This site on a bacterial DUF1330 domain-containing protein posed a mixed chemical problem. Valines and tyrosines lay among arginines, lysines and acidic residues, spread over helices, strands and loops. A binder had to cover the greasy parts without burying a charge that had no partner.

The target sequence was: MKGYWIAQSDVKDEAGHALYVKAAVEYLKRQGAKTLVVYRGRYEVVEGAPRSRQLVQEFPDYETALAAYHSEEYREIRKLRADTADVDLVIVEGVAPLL

The starting antibody Fv was: VH: EVQLVESGGGLIQPGGSLRLSCVVSGFTSTGIEMSWIRQAPGKGLEWVSVIDWRGPTAYADSVKGRFTISRDSSQNTLYLQMNSLRAEDTAVYYCARIDGYDFAWGQGTLVTVSS VL: DIQMTQSPSPLSASVGDRVTITCQASQDIFGFLNWYQQKPGKAPKLLIHDANKLEAGVPSRFSGSGSGTDFTFTISSLQPEDIATYYCQQYFFFIMTFGGGTKVEIK

In silico complex, binder last:
């Protein structure tokens, strides 16, 4: 079963946040993540008041997704977004693949 | 379907001010980001400024503090207020929507900054 | 800011040649890259959006490919009317950037 980072964010400092995006994309690639949904993807708000940016990263499994967040390296990268964006991030396990 | 028409260009002396307008039609409300892009004579394309419908703006370093991007409450007109103009601001200025939903450009308006 | 590096610049080719222009981003922009054609005295014309999606009315000899940081624009058989300057442009980040342009000439 796959693991997922599902995030929504509102960016307050675009130039500063670009530094986070660069570091995070490079790091998550090394952790085996596959980007399924990213900032410029088209979307429509159909209910509620979601944040303006949607992100979905897929990992080989839930444990890998969780370890990627809790690593020392990500903790340093996360500092780059501390003051540049408001982020809701959840790490979830997917269901078994359909055949 | 989206149409963009720029106006307000002209000849101005260094240190002067000018306000560009861009009238937009055929507009969808989702994901609207509007930009000003310029091209100096014989040079490449240079992004100048962007405004997101949801609030944020950004500026190229070369114009920061001198130019202000804005739009009216109906969102059918985009503005670029250009203050403290310099000779290097001489260019054709385009308005554009480049946000993944539309990829529309105007025909441009010429700004000449000359003594 | 993201740098967009276009090559070659300039480019000379014969009518009927396959022309290839490359664009490299200084960081991952996924597939959010456009290709423009600009003729002297005219506004830029979008040919390809999102790396490989051809705009309506654009001849099929134009194509694009790539993702991440490396992108390719191809004219399969150069025609006389294809003499122009070509620009790549990333729009993944809020602060957008253009490549330096590639002037295509008939030799």
């Amino acid at each position: 079963m796959k693991g997922y980072w599902i995030a929504q964010s509102d960016v307050k400092d675009e130039a500063g946040h670009a530094l986070y995006v660069k570091a995070a994309v490079e790091y998550l690639k090394r952790q085996g993540a596959k980007t399924l949904v990213v900032y410029r993807g088209r979307y429509e708000v159909v209910e509620g008041a979601p944040r303006s940016r949607q992100l979905v990263q897929e990992f080989p499994d839930y444990e890998t997704a969780l370890a990627a967040y809790h690593s020392e390296e990500y903790r340093e990268i996360r500092k780059l977004r501390a003051d540049t964006a408001d982020v809701d991030l959840v790490i979830v396990e997917g269901v078994a693949p359909l055949l | 379907e989206v149409q963009l028409v720029e106006s307000g260009g002209g000849l101005i002396q260094p240190g002067g001010s000018l306000r560009l307008s861009c009238v937009v039609s055929g507009f969808t409300s989702t994901g609207i980001e509007m930009s000003w892009i310029r091209q100096a004579p014989g040079k490449g394309l240079e992004w100048v400024s962007v405004i997101d419908w949801r609030g944020p703006t950004a500026y190229a370093d070369s114009v920061k503090g001198r130019f202000t991007i804005s739009r009216d409450s109906s969102q059918n007109t985009l503005y670029l207020q250009m203050n403290s103009l310099r000779a290097e601001d001489t260019a054709v200025y385009y308005c554009a929507r480049i946000d993944g939903y539309d990829f529309a450009w105007g025909q441009g308006t010429l700004v000449t900054v000359s003594s | 800011d993201i740098q967009m590096t276009q090559s070659p610049s300039p480019l000379s080719a014969s009518v009927g040649d396959r022309v290839t222009i490359t664009c490299q981003a200084s960081q991952d922009i996924f597939g959010f890259l456009n290709w423009y054609q600009q003729k002297p005295g005219k506004a830029p014309k979008l040919l390809i959006h999102d790396a490989n999606k051809l705009e309506a009315g654009v001849p099929s000899r134009f194509s694009g490919s790539g993702s991440g940081t490396d992108f390719t624009f191809t004219i399969s058989s150069l025609q006389p009317e294809d003499i122009a300057t070509y620009y790549c442009q990333q729009y993944f980040f809020f602060i957008m950037t253009f490549g330096g342009g590639t002037k295509v000439e008939i030799k």

Numbering runs sequentially along each chain. Binder residues carry VH or VL, and residues without a chain label belong to the target. All structures and binding outcomes here came from computation, with nothing measured.

In the starting model, VL F30, F32, F92 and F93 covered a patch around V21, V25 and V38. VL D28 paired with K29 and VH E33 with R40, while VH R54 and Y101 reached Y43. This was the first lead.

## Design 1: VL 28 and 92

Changing D to Y at VL position 28 and F to R at VL position 92 seemed to diminish predicted affinity sharply. VL D28 had formed a salt bridge with K29, and VL F92 had rested against V21, V38 and Y39. The new complex could not be modelled reliably. Removing a charge pair and pushing arginine into a greasy patch near R40 were both plausible causes. Neither change was kept.

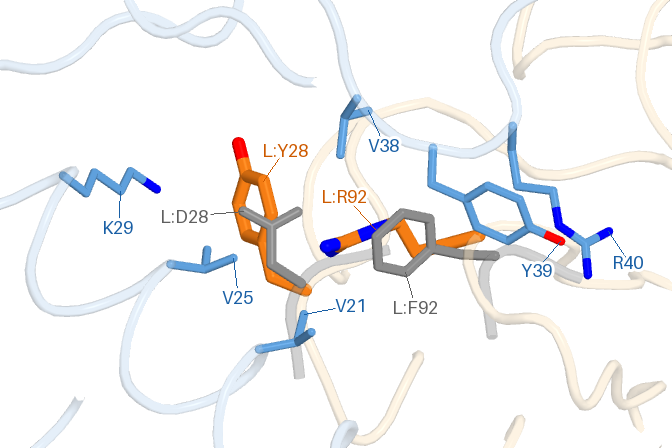
VL D28Y and F92R near V21, V25, K29, V38, Y39 and R40, with old side chains gray, new ones orange and target residues blue. Throughout, dashed lines are the polar contacts of just the one model drawn; the text counts only contacts that most of the models share.

## Design 2: VH 101, VL 30 and 32

Y to V at VH position 101, F to G at VL position 30 and F to Y at VL position 32 likely made a much looser binder than the current lead, by prediction. VH Y101 had hydrogen-bonded to the Y43 backbone, VL F30 had covered V25, T35 and V38, and VL F32 had lain against V38 and R40. No dependable arrangement emerged. Glycine probably left a hydrophobic surface bare, but blame could not be assigned, and all three changes were dropped.

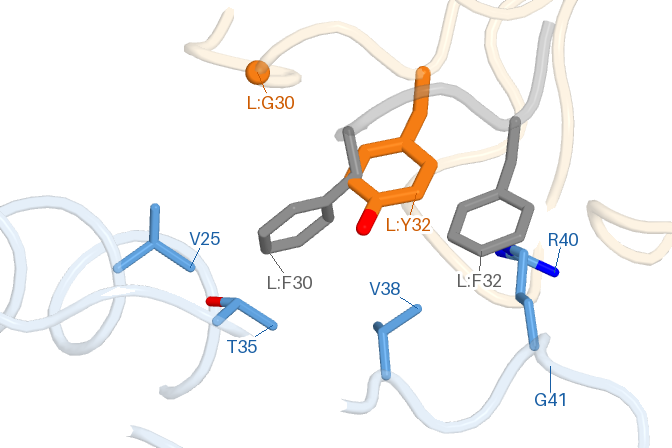
VL F30G and F32Y beside V25, T35, V38, R40 and G41.

## Design 3: VL 93

After F to L at VL position 93, predicted affinity was higher. Leucine kept the contact with V21, although the backbone hydrogen bond from this position to R40 disappeared. Elsewhere, VL I95 settled against A15 and VL D28 packed against K29. A smaller side chain may have let the neighbouring loops seat better. This became the current lead.

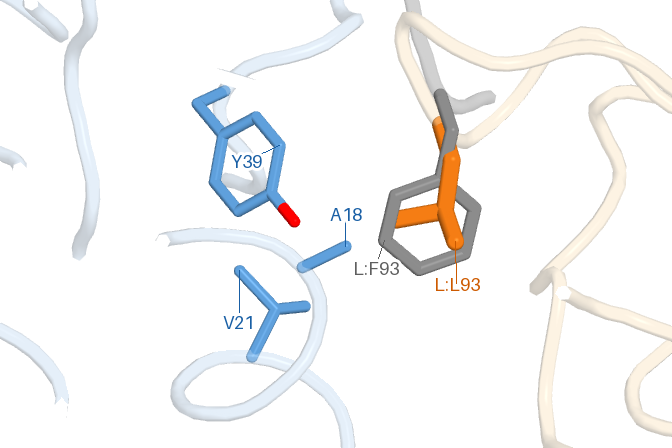
VL F93L with A18, V21 and Y39.

## Design 4: VL 92

F to E at VL position 92 appeared to cut modelled affinity severely. The phenyl ring had covered V21 and V38, and with glutamate the prediction found no convincing binding mode. This isolated change showed that the position mattered. Burying a carboxylate against valines costs hydration and returns little, which probably explained the loss. VL F92 stayed.

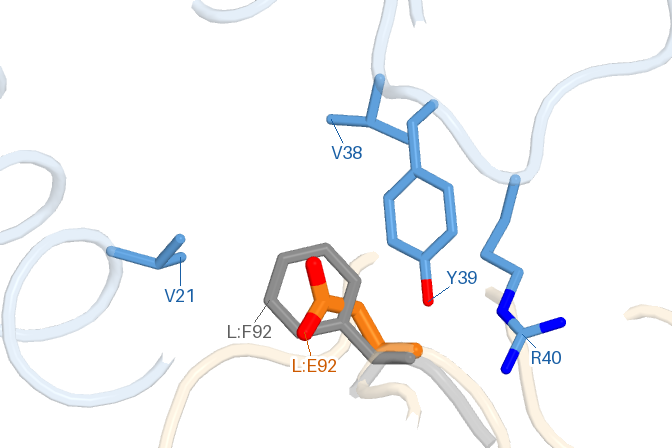
VL F92E among V21, V38, Y39 and R40.

## Design 5: VH 33, VL 30 and 91

E to W at VH position 33, F to H at VL position 30 and Y to E at VL position 91 were predicted to give a far looser binder than the current lead. R40 had been held by a salt bridge from VH E33 and by packing and a backbone hydrogen bond from VL Y91. The new complex had no trustworthy placement. Disturbing those partners of R40, while setting a more polar ring against V25 and V38, may have been too much. The set was discarded.

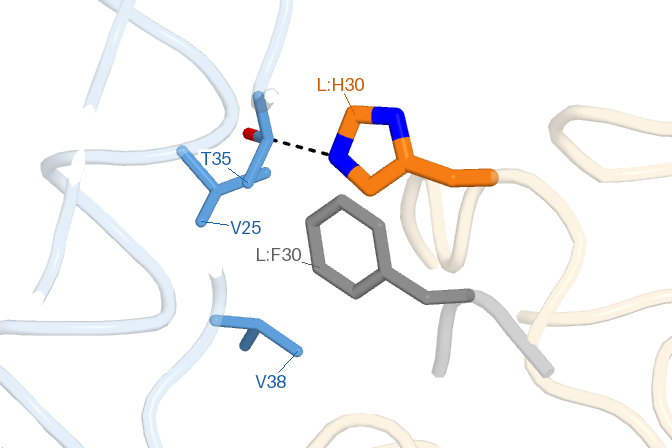
VL F30H facing V25, T35 and V38.

## Design 6: VH 101 and VL 95

After Y to F at VH position 101 and I to Y at VL position 95, computed affinity was about the same. VH F101 lost the hydrogen bond to the Y43 backbone but packed against R42 and Y43. VL Y95 gave up the A15 contact and found no consistent replacement, and VL D28 stopped packing against K29. The lost interactions seemed dispensable here, or were offset by the new packing. The current lead stood.

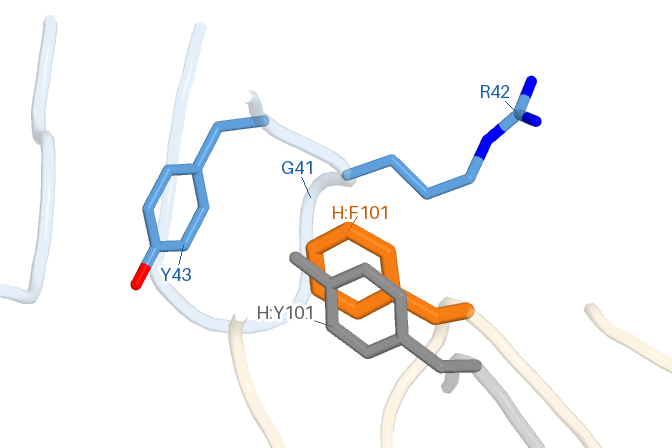
VH Y101F next to G41, R42 and Y43.

## Design 7: VH 54 and 101

R to K at VH position 54 with Y to N at VH position 101 seemed to enhance predicted affinity. In the current lead, VH R54 had touched and hydrogen-bonded to S52. Lysine still lay against S52, but formed a salt bridge with D10 and a hydrogen bond to the P50 backbone. VH N101 preserved the bond to the Y43 backbone and packed against R42 and Y43. The new charge pair was an attractive explanation, though neither change was tested alone. Both were carried forward.

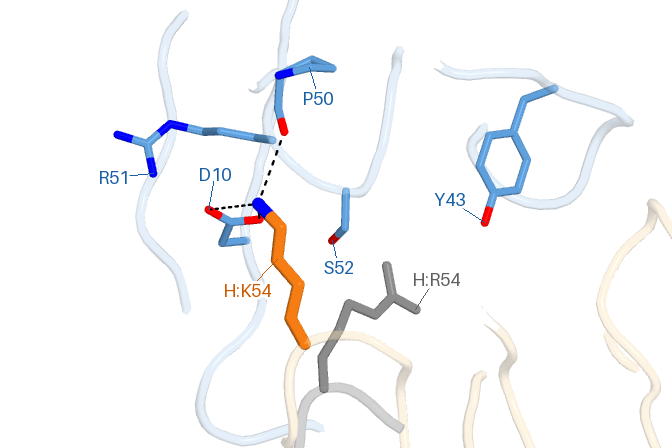
VH R54K with D10, Y43, P50, R51 and S52.

## Design 8: VL 92 and 94

F to Y at VL position 92 and F to W at VL position 94 likely made the modelled binder much looser than the current lead. VL Y92 still covered V21 and V38 and added a backbone hydrogen bond to R40. VL W94 kept the E14 contact, and both it and VH E33 gained hydrogen bonds to Y39. However, VL F30 lost touch with V25. The larger side chains may have displaced the hydrophobic cluster, but the contacts explained so large a drop poorly. Both changes were rejected.

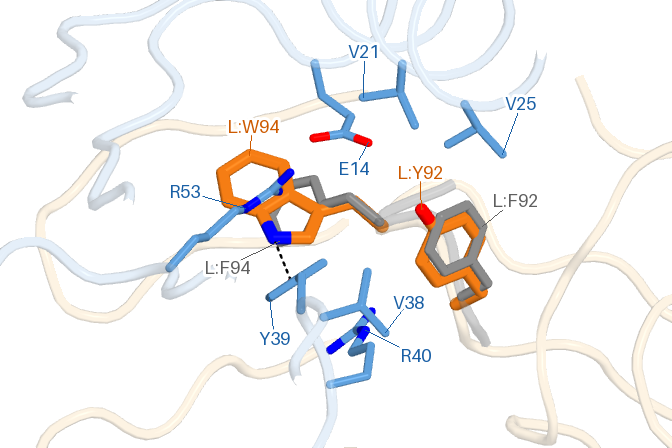
VL F92Y and F94W near E14, V21, V25, V38, Y39 and R40.

## Design 9: VH 98 and VL 92

After I to V at VH position 98 and F to V at VL position 92, expected affinity was far lower. VH V98 retained the backbone hydrogen bond to R40. VL V92 no longer reached V21 or V38 and only grazed Y39 and R40. That made VL 92 the likelier culprit, suggesting that it needed reach as well as hydrophobicity. The current lead was unchanged.

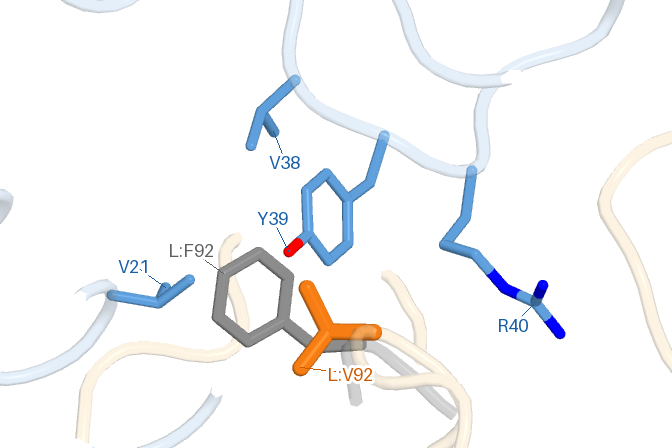
VL F92V with V21, V38, Y39 and R40.

## Design 10: VH 101

N to Q at VH position 101 seemed to diminish computed affinity. Asparagine had packed against R42 and Y43 and bonded to the Y43 backbone, whereas glutamine merely brushed R42. VH E33 gained a hydrogen bond to Y39, evidently without compensating. The extra methylene probably carried the same amide out of position, and asparagine was retained.

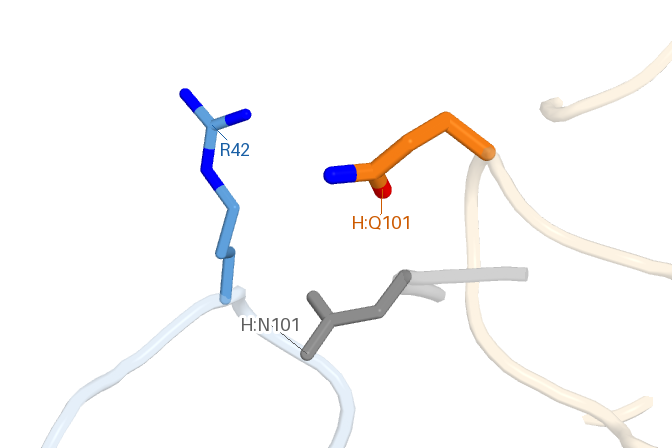
VH N101Q beside R42, with the old binder overlaid on the new pose.

## Design 11: VH 101 and VL 28

N to Y at VH position 101 and D to E at VL position 28 were expected to make a looser binder than the current lead. The restored tyrosine packed against and hydrogen-bonded to R42, but no longer engaged Y43. VL E28 kept the K29 salt bridge while its packing shifted from K29 to V25. Losing Y43 may have mattered, although the two effects could not be separated. Neither change survived.

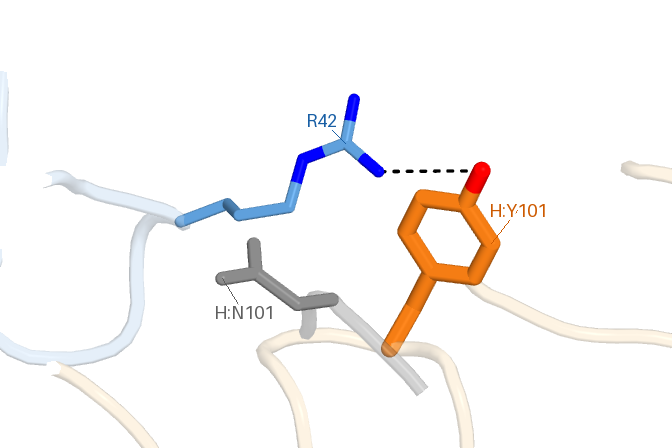
VH N101Y at R42, with the old binder superimposed on the new pose.

## Design 12: VH 31 and 101, VL 94

After G to D at VH position 31, N to R at VH position 101 and F to L at VL position 94, predicted affinity was essentially level. VH D31 lost glycine's faint contact with Y43, and VH R101 only skimmed R42 and Y43. VL L94 stayed against E14 and added a backbone hydrogen bond to it, while VL I95 also reached E14. Gains there may have balanced losses around Y43. The current lead remained.

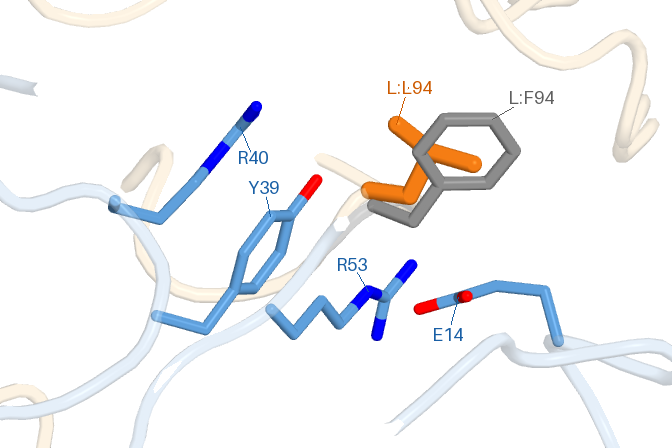
VL F94L near E14, Y39, R40 and R53.

## Design 13: VH 30 and 52, VL 94

T to S at VH position 30, D to N at VH position 52 and F to P at VL position 94 appeared to enhance modelled affinity. VH 30 stayed at the fringe of Y43 and V45. VH D52 had hardly met S52 and R53, but asparagine hydrogen-bonded to E14 and the V11 backbone. Unlike a charged aspartate, its amide can donate hydrogen bonds and is not repelled by glutamate. VL P94 kept E14 and added Y39, and VH W53 gained packing against Y43 and V45. The credit could not be divided, and all three changes entered the current lead.

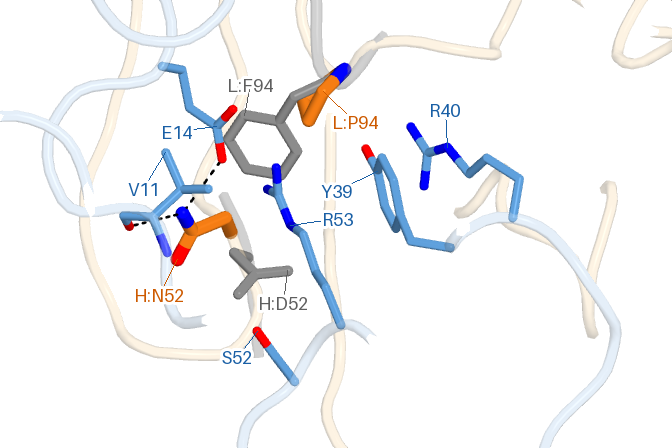
VH D52N and VL F94P with V11, E14, Y39, R40, S52 and R53.

## Design 14: VL 93

L to I at VL position 93 likely left the binder neither tighter nor looser than the current lead in the models. Isoleucine gave up leucine's packing against V21 and only lightly met A18 and R40, while VH E33 gained a hydrogen bond to Y39. The V21 contact therefore looked less important here than avoiding a bulky ring. Leucine stayed.

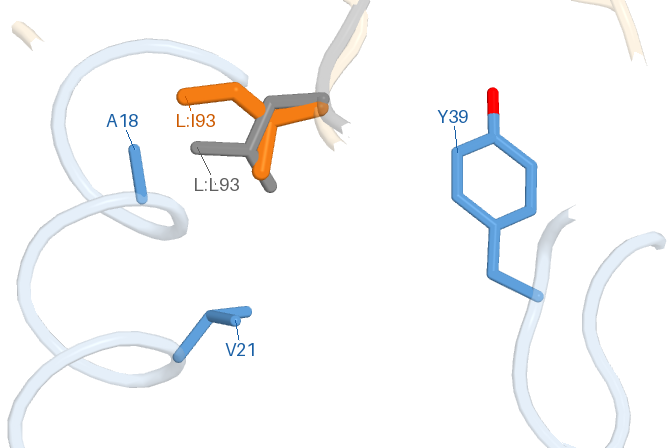
VL L93I beside A18, V21 and Y39.

## Design 15: VH 31 and 101

After G to K at VH position 31 and N to F at VH position 101, computed affinity was much lower. VH K31 traded glycine's backbone hydrogen bond to Y43 for packing, and VH F101 left Y43 for R42. VH N52 lost its bonds to V11 and E14, VH W53 came off Y43, and VH E33 ended up near the like-charged E14. VL F92 gained contacts with Y39 and R40, but the VH side appeared to have shifted. Since phenylalanine had been tolerated in design 6, the lysine or the altered background may have been responsible. Both changes were dropped.

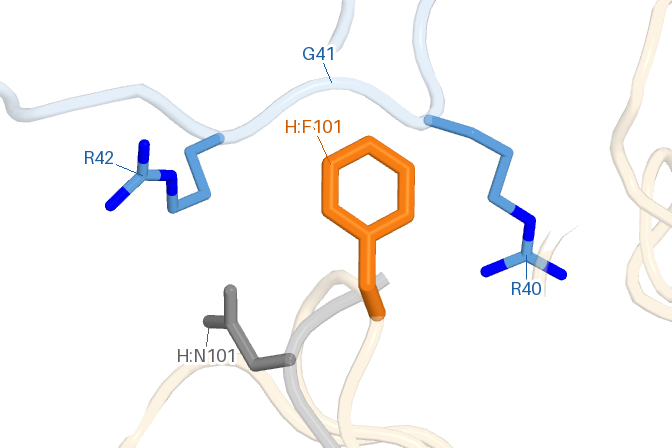
VH N101F near R40, G41 and R42, with the old binder laid over the new pose.

Design 13 was the best overall, with a confidently modelled interface and far better predicted binding than the start. It carried VH S30, N52, K54 and N101, and VL L93 and P94.

Its sequence was: VH: EVQLVESGGGLIQPGGSLRLSCVVSGFTSSGIEMSWIRQAPGKGLEWVSVINWKGPTAYADSVKGRFTISRDSSQNTLYLQMNSLRAEDTAVYYCARIDGNDFAWGQGTLVTVSS VL: DIQMTQSPSPLSASVGDRVTITCQASQDIFGFLNWYQQKPGKAPKLLIHDANKLEAGVPSRFSGSGSGTDFTFTISSLQPEDIATYYCQQYFLPIMTFGGGTKVEIK

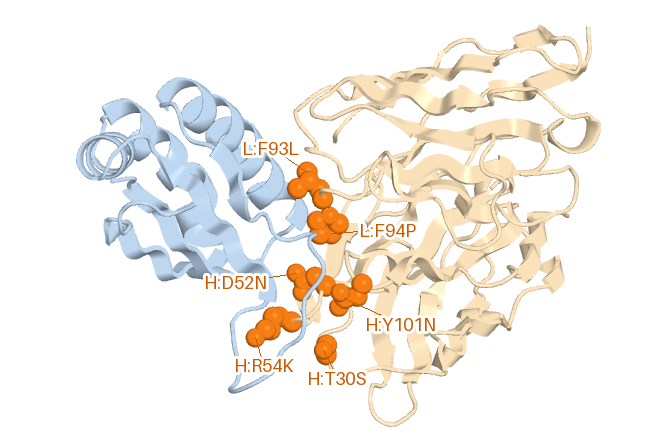
The whole final complex, with the target pale blue, the binder pale orange and side chains that differ from the start as orange spheres.

On the VL side, the predictions favored hydrophobic cover for V21, V25 and V38. The clearest preference was phenylalanine at VL 92, since every design replacing it fared much worse. VL F30 and F32 completed that cover, and VL 93 suited a medium aliphatic side chain. The favored design also held R40 with VH E33 and VL Y91, and paired K29 with VL D28, although these positions were only changed in combination.

On the VH side, the predictions favored well-placed polar groups: lysine at VH 54 for D10, asparagine at VH 52 for E14 and the V11 backbone, and asparagine at VH 101 for the Y43 backbone. Small residues at VH 31 and VL 94 accompanied these, with VH W53 against Y43 and V45. The models argued against charge or a short side chain at VL 92, enlarging VL 92 and 94 together, and lengthening the amide at VH 101.